Student: One valine in a target loop has three aromatic antibody side chains gathered around it. The target is glycine cleavage H-protein, and the binder is an antibody Fv.

Target: MATKNTYFWTKQQADGTIRVGLNDQGRDDLGQVSFIDLPAVGTELTVGGKFISLEAEKAVTDLESPVAGTIVAVNEQLADQPEALSSSDDQQNWIVAVK

Starting design: VH: EVQLQESGPSLVKPSQTLSLTCSVTGDSITSDFWSWIRKFPGNKLEYMGYIVDPEYLHYHPSLKSRISITRDTSKNQHYLQLSSVTTEDTATYYCANGILEYWGEGTLVTVSA VL: DIVLTQSPATLSVTPGDSVSLSCRASQSVSSYLHWYQQKSHESPRLLIKYATELESGIPSRFSGSGSGTDFTLSINSVETEDFGMYFCQQNRRTPWTFGGGTKLEIK

Tutor: The structures and binding effects are all computed, not measured, and may be mistaken. That valine is the target's Val41. Numbering runs sequentially along each chain, without an antibody numbering scheme. Each design is made from, and compared with, the best so far, called the incumbent.

Student: Might the light-chain R93I variant be expected to bind the target more poorly?

Tutor: Yes, far poorer binding is expected. Arg93, in CDR-L3, lies against the target's Glu76 and forms a salt bridge with its Asp80. Isoleucine offers this acidic helix no positive charge, which probably matters, though the variant has no reliable pose to inspect. Arginine stays.

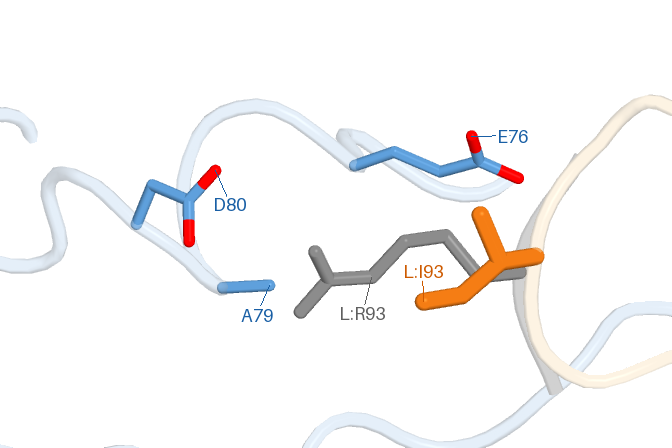
Light-chain R93I near target Glu76, Ala79 and Asp80, with the old side chain gray, the new one orange and target residues blue. Throughout, dashed lines are the polar contacts of just the one model drawn; the discussion ignores those that don't recur across predictions.

Student: Suppose light-chain Y50R were present. Would the antibody become a poorer binder?

Tutor: No, it is predicted to be about as good as before, so the incumbent stands. Tyr50, in CDR-L2, hydrogen-bonds to the backbone of target Gly42, whereas arginine finds no lasting partner. Heavy-chain Tyr50 also loses contact with target Val41. Both contacts appear dispensable here.

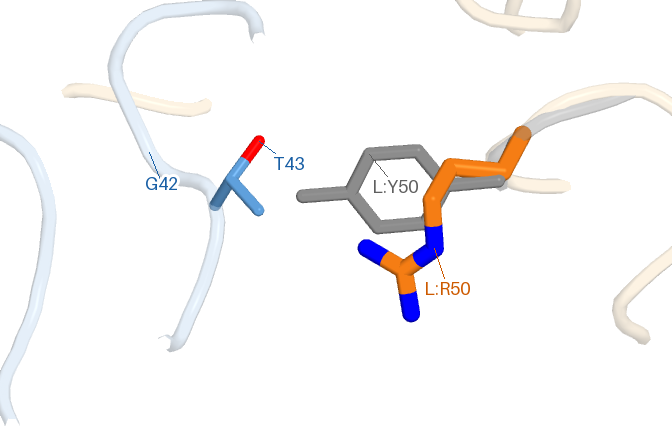
Light-chain Y50R beside target Gly42 and Thr43.

Student: Is binding preserved, improved or reduced following light-chain S30E?

Tutor: Greatly reduced, in the prediction. Ser30, in CDR-L1, just grazes target Asp37. The variant cannot be placed with confidence, but a longer, negative side chain beside that aspartate would plausibly bring crowding and repulsion. Serine is kept.

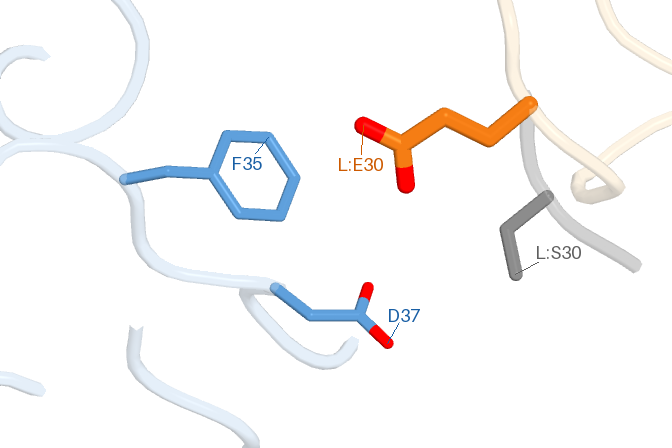
Light-chain S30E with target Phe35 and Asp37.

Student: Might light-chain N91K be expected to weaken binding?

Tutor: Yes, weaker binding is expected, so it is dropped. Asn91, in CDR-L3, hydrogen-bonds to the backbone of target Val41. A short amide may suit that spacing better than a long, charged lysine, although the new contacts are too uncertain to describe.

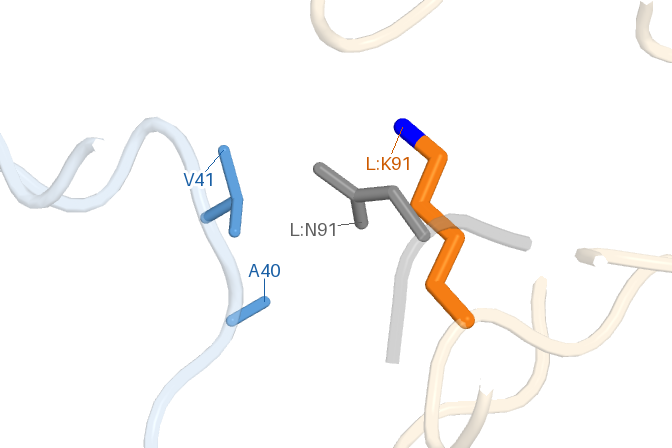
Light-chain N91K beside target Ala40 and Val41.

Student: Suppose the design carried heavy-chain Y56R. Would it be a poorer binder?

Tutor: Yes, a much poorer one, by prediction. Tyr56, in CDR-H2, rests against target Asp15 and Thr17 and hydrogen-bonds to the threonine. Arginine might seem a natural partner for the aspartate, yet no dependable pose emerges. The ring and hydroxyl probably provide a fit that charge cannot replace, and tyrosine stays.

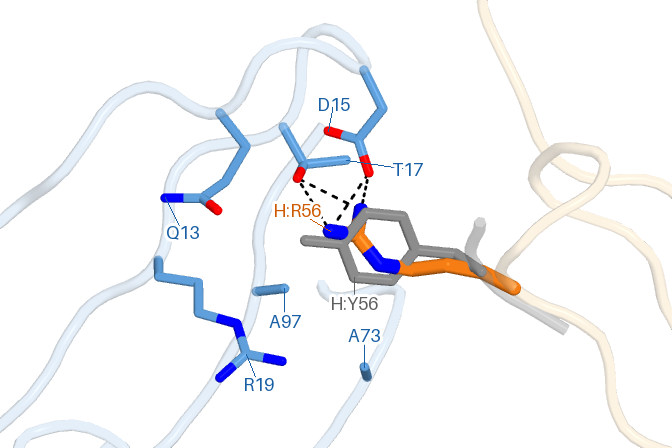
Heavy-chain Y56R among target residues including Asp15, Thr17, Arg19 and Ala73.

Student: Does light-chain R92K preserve, improve or reduce binding?

Tutor: It improves predicted binding, and this design becomes the incumbent. Arg92, in CDR-L3, forms a salt bridge with target Asp37. Lysine keeps the bridge and adds a hydrogen bond to the backbone of target Leu38. Its compact charged tip may reach both partners more easily than arginine's broad, flat group.

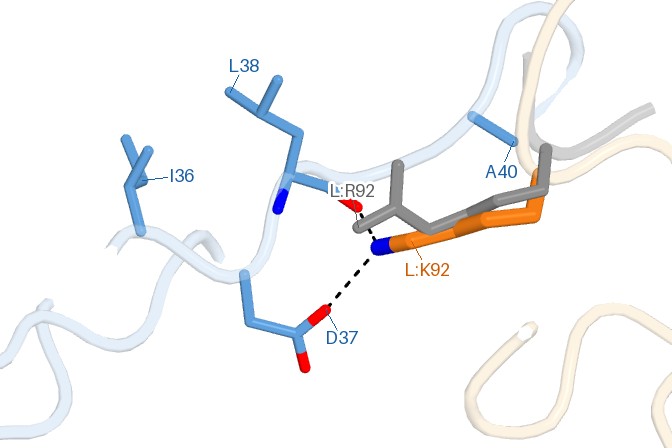
Light-chain R92K with target Ile36, Asp37, Leu38 and Ala40.

Student: Might adding light-chain S31E make binding poorer?

Tutor: No, it should bind better. Ser31, in CDR-L1, has no consistent contact with the target, while glutamate reaches target Lys50 and forms a salt bridge. That added charge pair is the likely benefit. The incumbent now carries light-chain R92K+S31E.

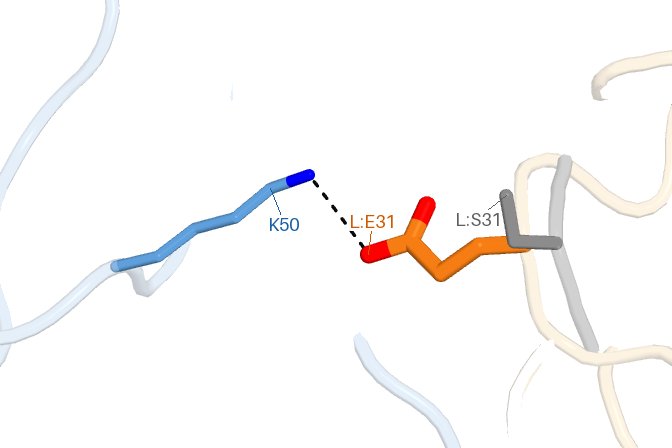
Light-chain S31E beside target Lys50.

Student: Suppose light-chain K92E were present. Would binding suffer?

Tutor: Yes, it is predicted to suffer badly. Lys92 engages target Asp37 and the Leu38 backbone. Glutamate would face the aspartate with a like charge and could not donate the hydrogen bond. That is an inference, since the variant's placement is unresolved. Lysine remains.

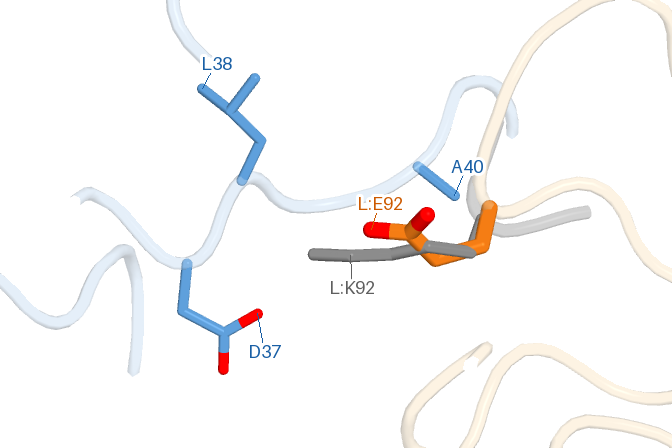
Light-chain K92E with target Asp37, Leu38 and Ala40.

Student: Is binding preserved, improved or reduced after light-chain S30I?

Tutor: Sharply reduced, as modelled, so serine stays. In the incumbent, Ser30 hydrogen-bonds to target Asp37. Isoleucine has no hydroxyl and only brushes that residue, and the salt bridge from light-chain Lys92 to Asp37 disappears too. A bulky hydrophobic group seems to disturb the whole polar arrangement.

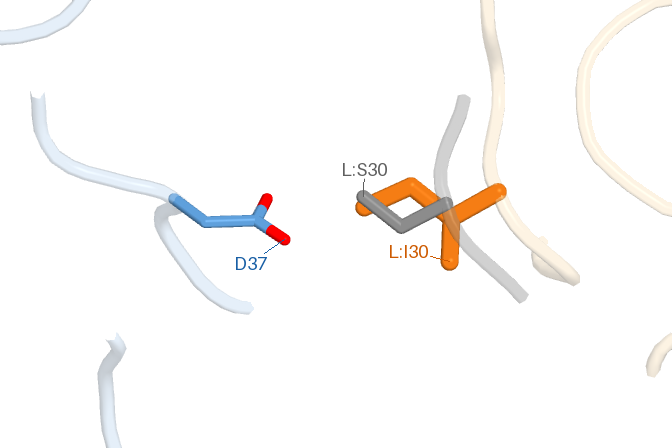
Light-chain S30I beside target Asp37.

Student: Should we expect the light-chain K92Y variant to bind more poorly?

Tutor: Yes, much poorer binding is expected, and it is set aside. Tyrosine leans against target Leu38, but lysine's hydrogen bond to that backbone and its bridge to target Asp37 are gone. Aromatic packing apparently cannot make up for them.

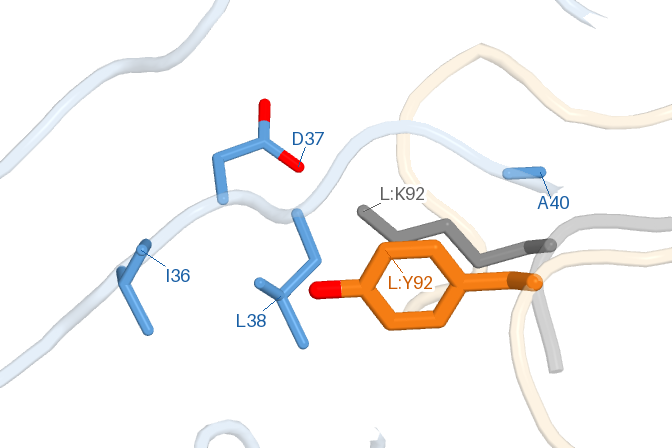
Light-chain K92Y with target Ile36, Asp37, Leu38 and Ala40.

Student: With light-chain Y32M, would the antibody become a poorer binder?

Tutor: Yes, a far poorer one is predicted. Tyr32, in CDR-L1, covers target Pro39 and Ala40, while methionine keeps only the alanine contact. The bridge from light-chain Glu31 to target Lys50 is also lost. Aromatic rings stack well against proline, and this one may help position its neighbor too. Tyrosine is retained.

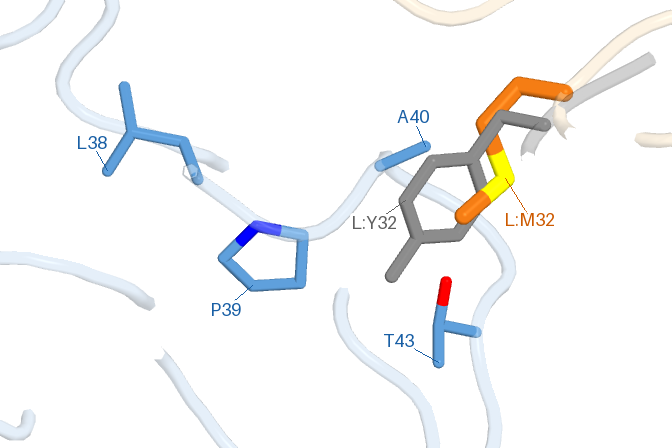
Light-chain Y32M with target Leu38, Pro39, Ala40 and Thr43.

Student: Does light-chain K92N leave binding preserved, improved or reduced?

Tutor: Heavily reduced, according to the prediction. Asparagine makes only glancing contact with target Leu38, Ala40 and Glu76, replacing neither the Asp37 bridge nor the backbone hydrogen bond. Polarity alone seems insufficient without reach and positive charge, so the incumbent holds.

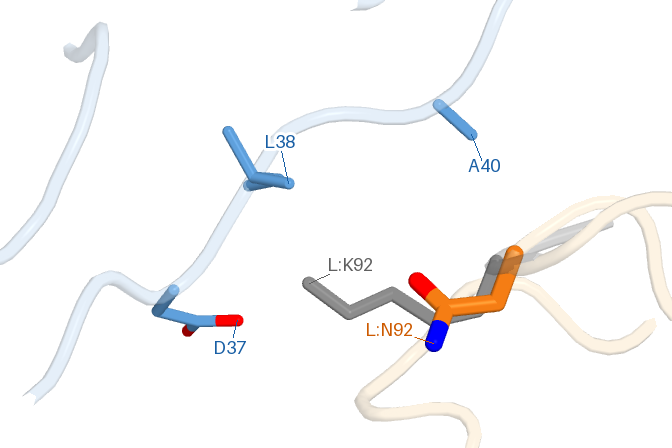
Light-chain K92N near target Asp37, Leu38 and Ala40.

Student: Might the light-chain E31W variant bind less well?

Tutor: Yes, poorer binding is expected. Tryptophan lies along target Lys50, where glutamate forms a salt bridge. A ring can sit favorably against lysine, but here the opposite charge appears to be worth more. Glutamate stays.

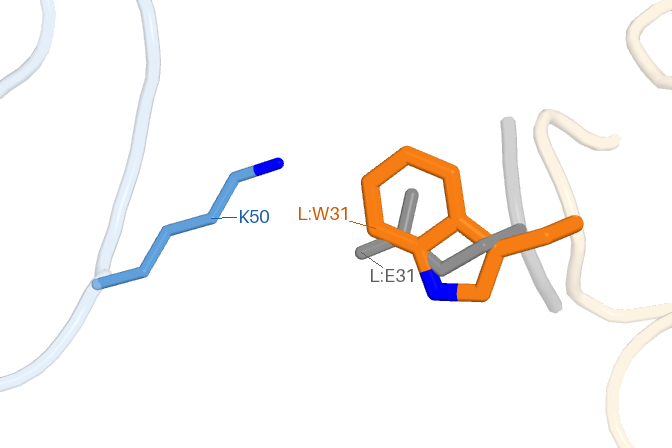
Light-chain E31W beside target Lys50.

Student: Suppose light-chain S30D were introduced. Would that give a poorer binder?

Tutor: Yes, a much poorer one in the model, so it is not kept. Serine's hydrogen bond to target Asp37 gives way to two negative charges close together, and light-chain Glu31 loses its bridge to target Lys50. Repulsion may unsettle this stretch of CDR-L1.

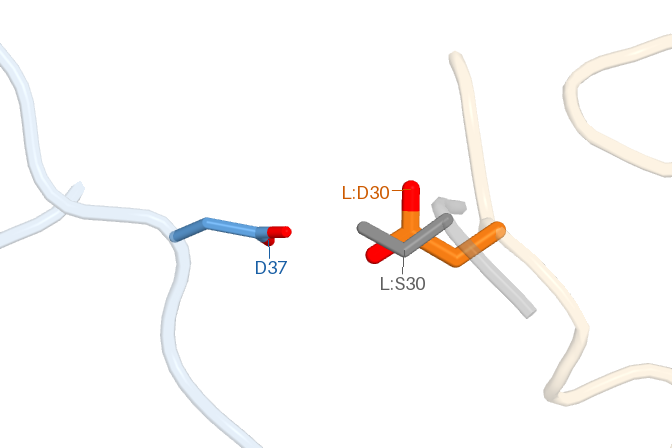
Light-chain S30D beside target Asp37.

Student: Is binding preserved, improved or reduced following heavy-chain Y50L?

Tutor: Predicted binding is reduced, and tyrosine stays. This CDR-H2 ring contacts target Val41 in the incumbent, while leucine holds no stable contact. Heavy-chain His58 gains a hydrogen bond to the target's Val72 backbone, but light-chain Asn91 loses its bond to Val41. Because the ring contact also vanishes with light-chain Y50R, at no evident cost, the lost hydrogen bond may matter more.

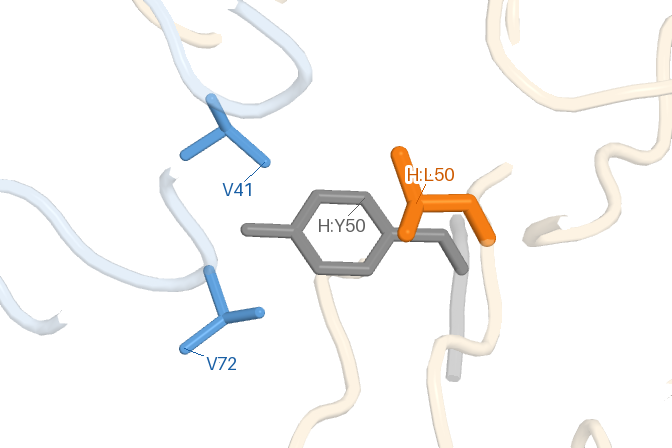
Heavy-chain Y50L with target Val41 and Val72.

Student: Might heavy-chain I29G be expected to impair binding?

Tutor: No, better binding is predicted, and this design becomes the incumbent. Neither isoleucine nor glycine at this CDR-H1 position keeps contact with the target, so contacts at that position do not explain the gain. Glycine might let the loop settle differently, but that is conjecture.

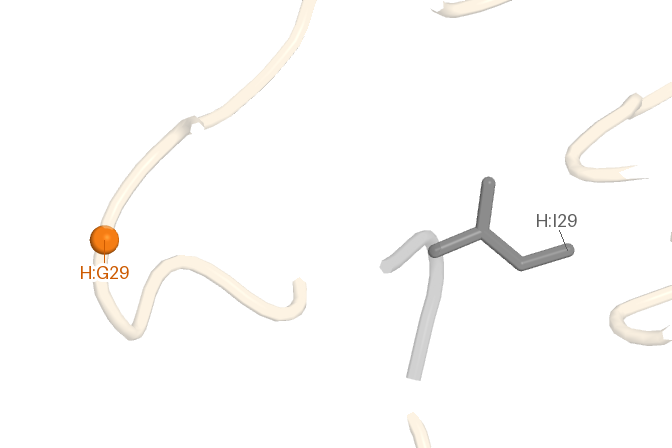
Heavy-chain I29G, with the old binder laid onto the new pose and no target residue near enough to draw.

Student: Suppose light-chain S30T were present. Would the antibody bind more poorly?

Tutor: Yes, it is predicted to, so serine is kept. Threonine has a hydroxyl, yet it only skims target Asp37 where serine makes a hydrogen bond. Its extra methyl group may prevent the hydroxyl from pointing toward the carboxylate.

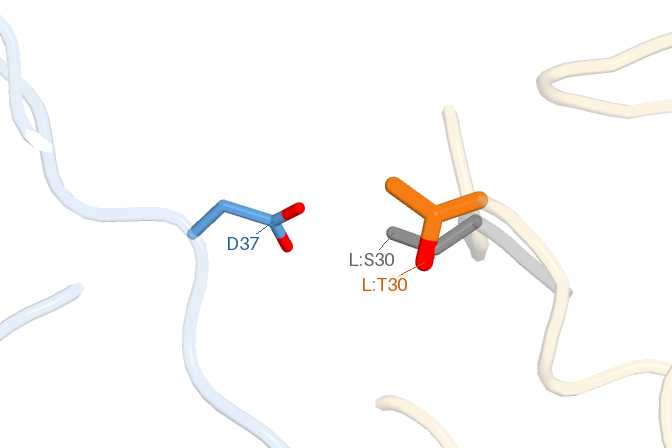
Light-chain S30T beside target Asp37.

Student: Is binding preserved, improved or reduced with heavy-chain F33L?

Tutor: Roughly preserved, in the prediction, which leaves the incumbent in place. Phe33, in CDR-H1, sits against target Val41 and Gly42. Leucine makes no persistent contact, and heavy-chain Tyr56 loses its hydrogen bond to target Thr17. Neither loss seems decisive, suggesting that Tyr56 contributes more than that bond.

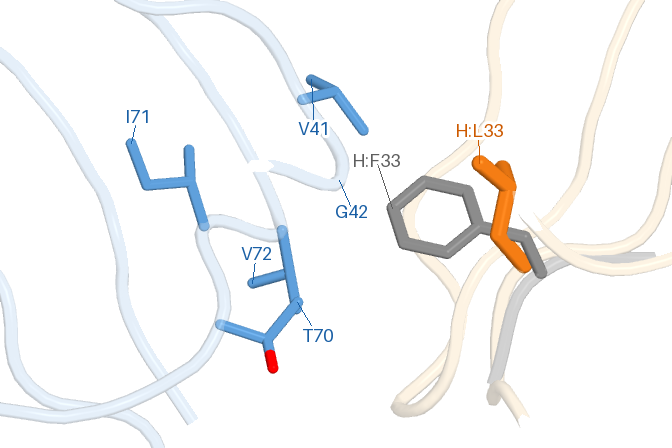
Heavy-chain F33L with target Val41, Gly42, Thr70, Ile71 and Val72.

Student: Which design comes out best overall?

Tutor: The one with light-chain S31E+R92K and heavy-chain I29G. It is predicted to bind far better than the starting design, and its interface is modelled with confidence.

Final design: VH: EVQLQESGPSLVKPSQTLSLTCSVTGDSGTSDFWSWIRKFPGNKLEYMGYIVDPEYLHYHPSLKSRISITRDTSKNQHYLQLSSVTTEDTATYYCANGILEYWGEGTLVTVSA VL: DIVLTQSPATLSVTPGDSVSLSCRASQSVSEYLHWYQQKSHESPRLLIKYATELESGIPSRFSGSGSGTDFTLSINSVETEDFGMYFCQQNKRTPWTFGGGTKLEIK

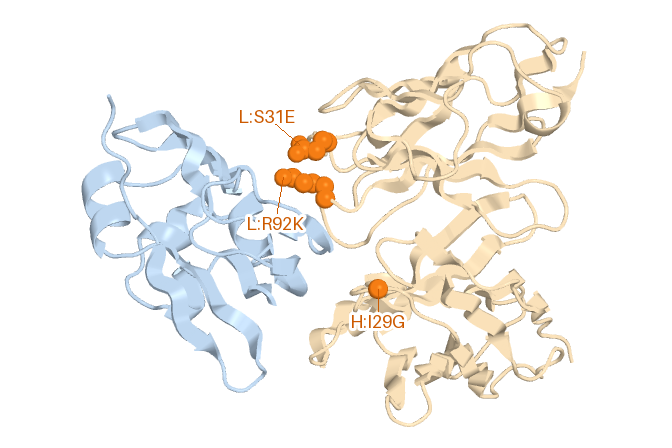
The whole final complex, with the target pale blue, the binder pale orange and the side chains that differ from the start as orange spheres.

Student: What does this target want from a binder?

Tutor: The predictions favor charges matched to their local partners. On the light chain, that means lysine at 92 and a small serine at 30 for target Asp37, glutamate at 31 for target Lys50, and arginine at 93 for target Glu76 and Asp80. Along the target loop from Pro39 to Val41, they favor the ring of light-chain Tyr32 and the backbone hydrogen bond from light-chain Asn91.

On the heavy chain, they favor Tyr56 against target Asp15, Thr17, Val72 and Ala73, tyrosine over leucine at 50, and glycine over isoleucine at 29. In the final model, heavy-chain Asp32 and Asp53 also pair with target Lys99, and light-chain Thr94 and Trp96 meet target Glu76 and Val41 respectively, though no substitution tests these. Heavy-chain Phe33 and light-chain Tyr50 each tolerate the one replacement tried.

The predictions argue against acidic residues facing target Asp37, anything bulkier than serine at light-chain 30, and giving up the rings at light-chain 32 or heavy-chain 56. They also disfavor trading a salt bridge at light-chain 31, 92 or 93 for a hydrophobic or aromatic side chain.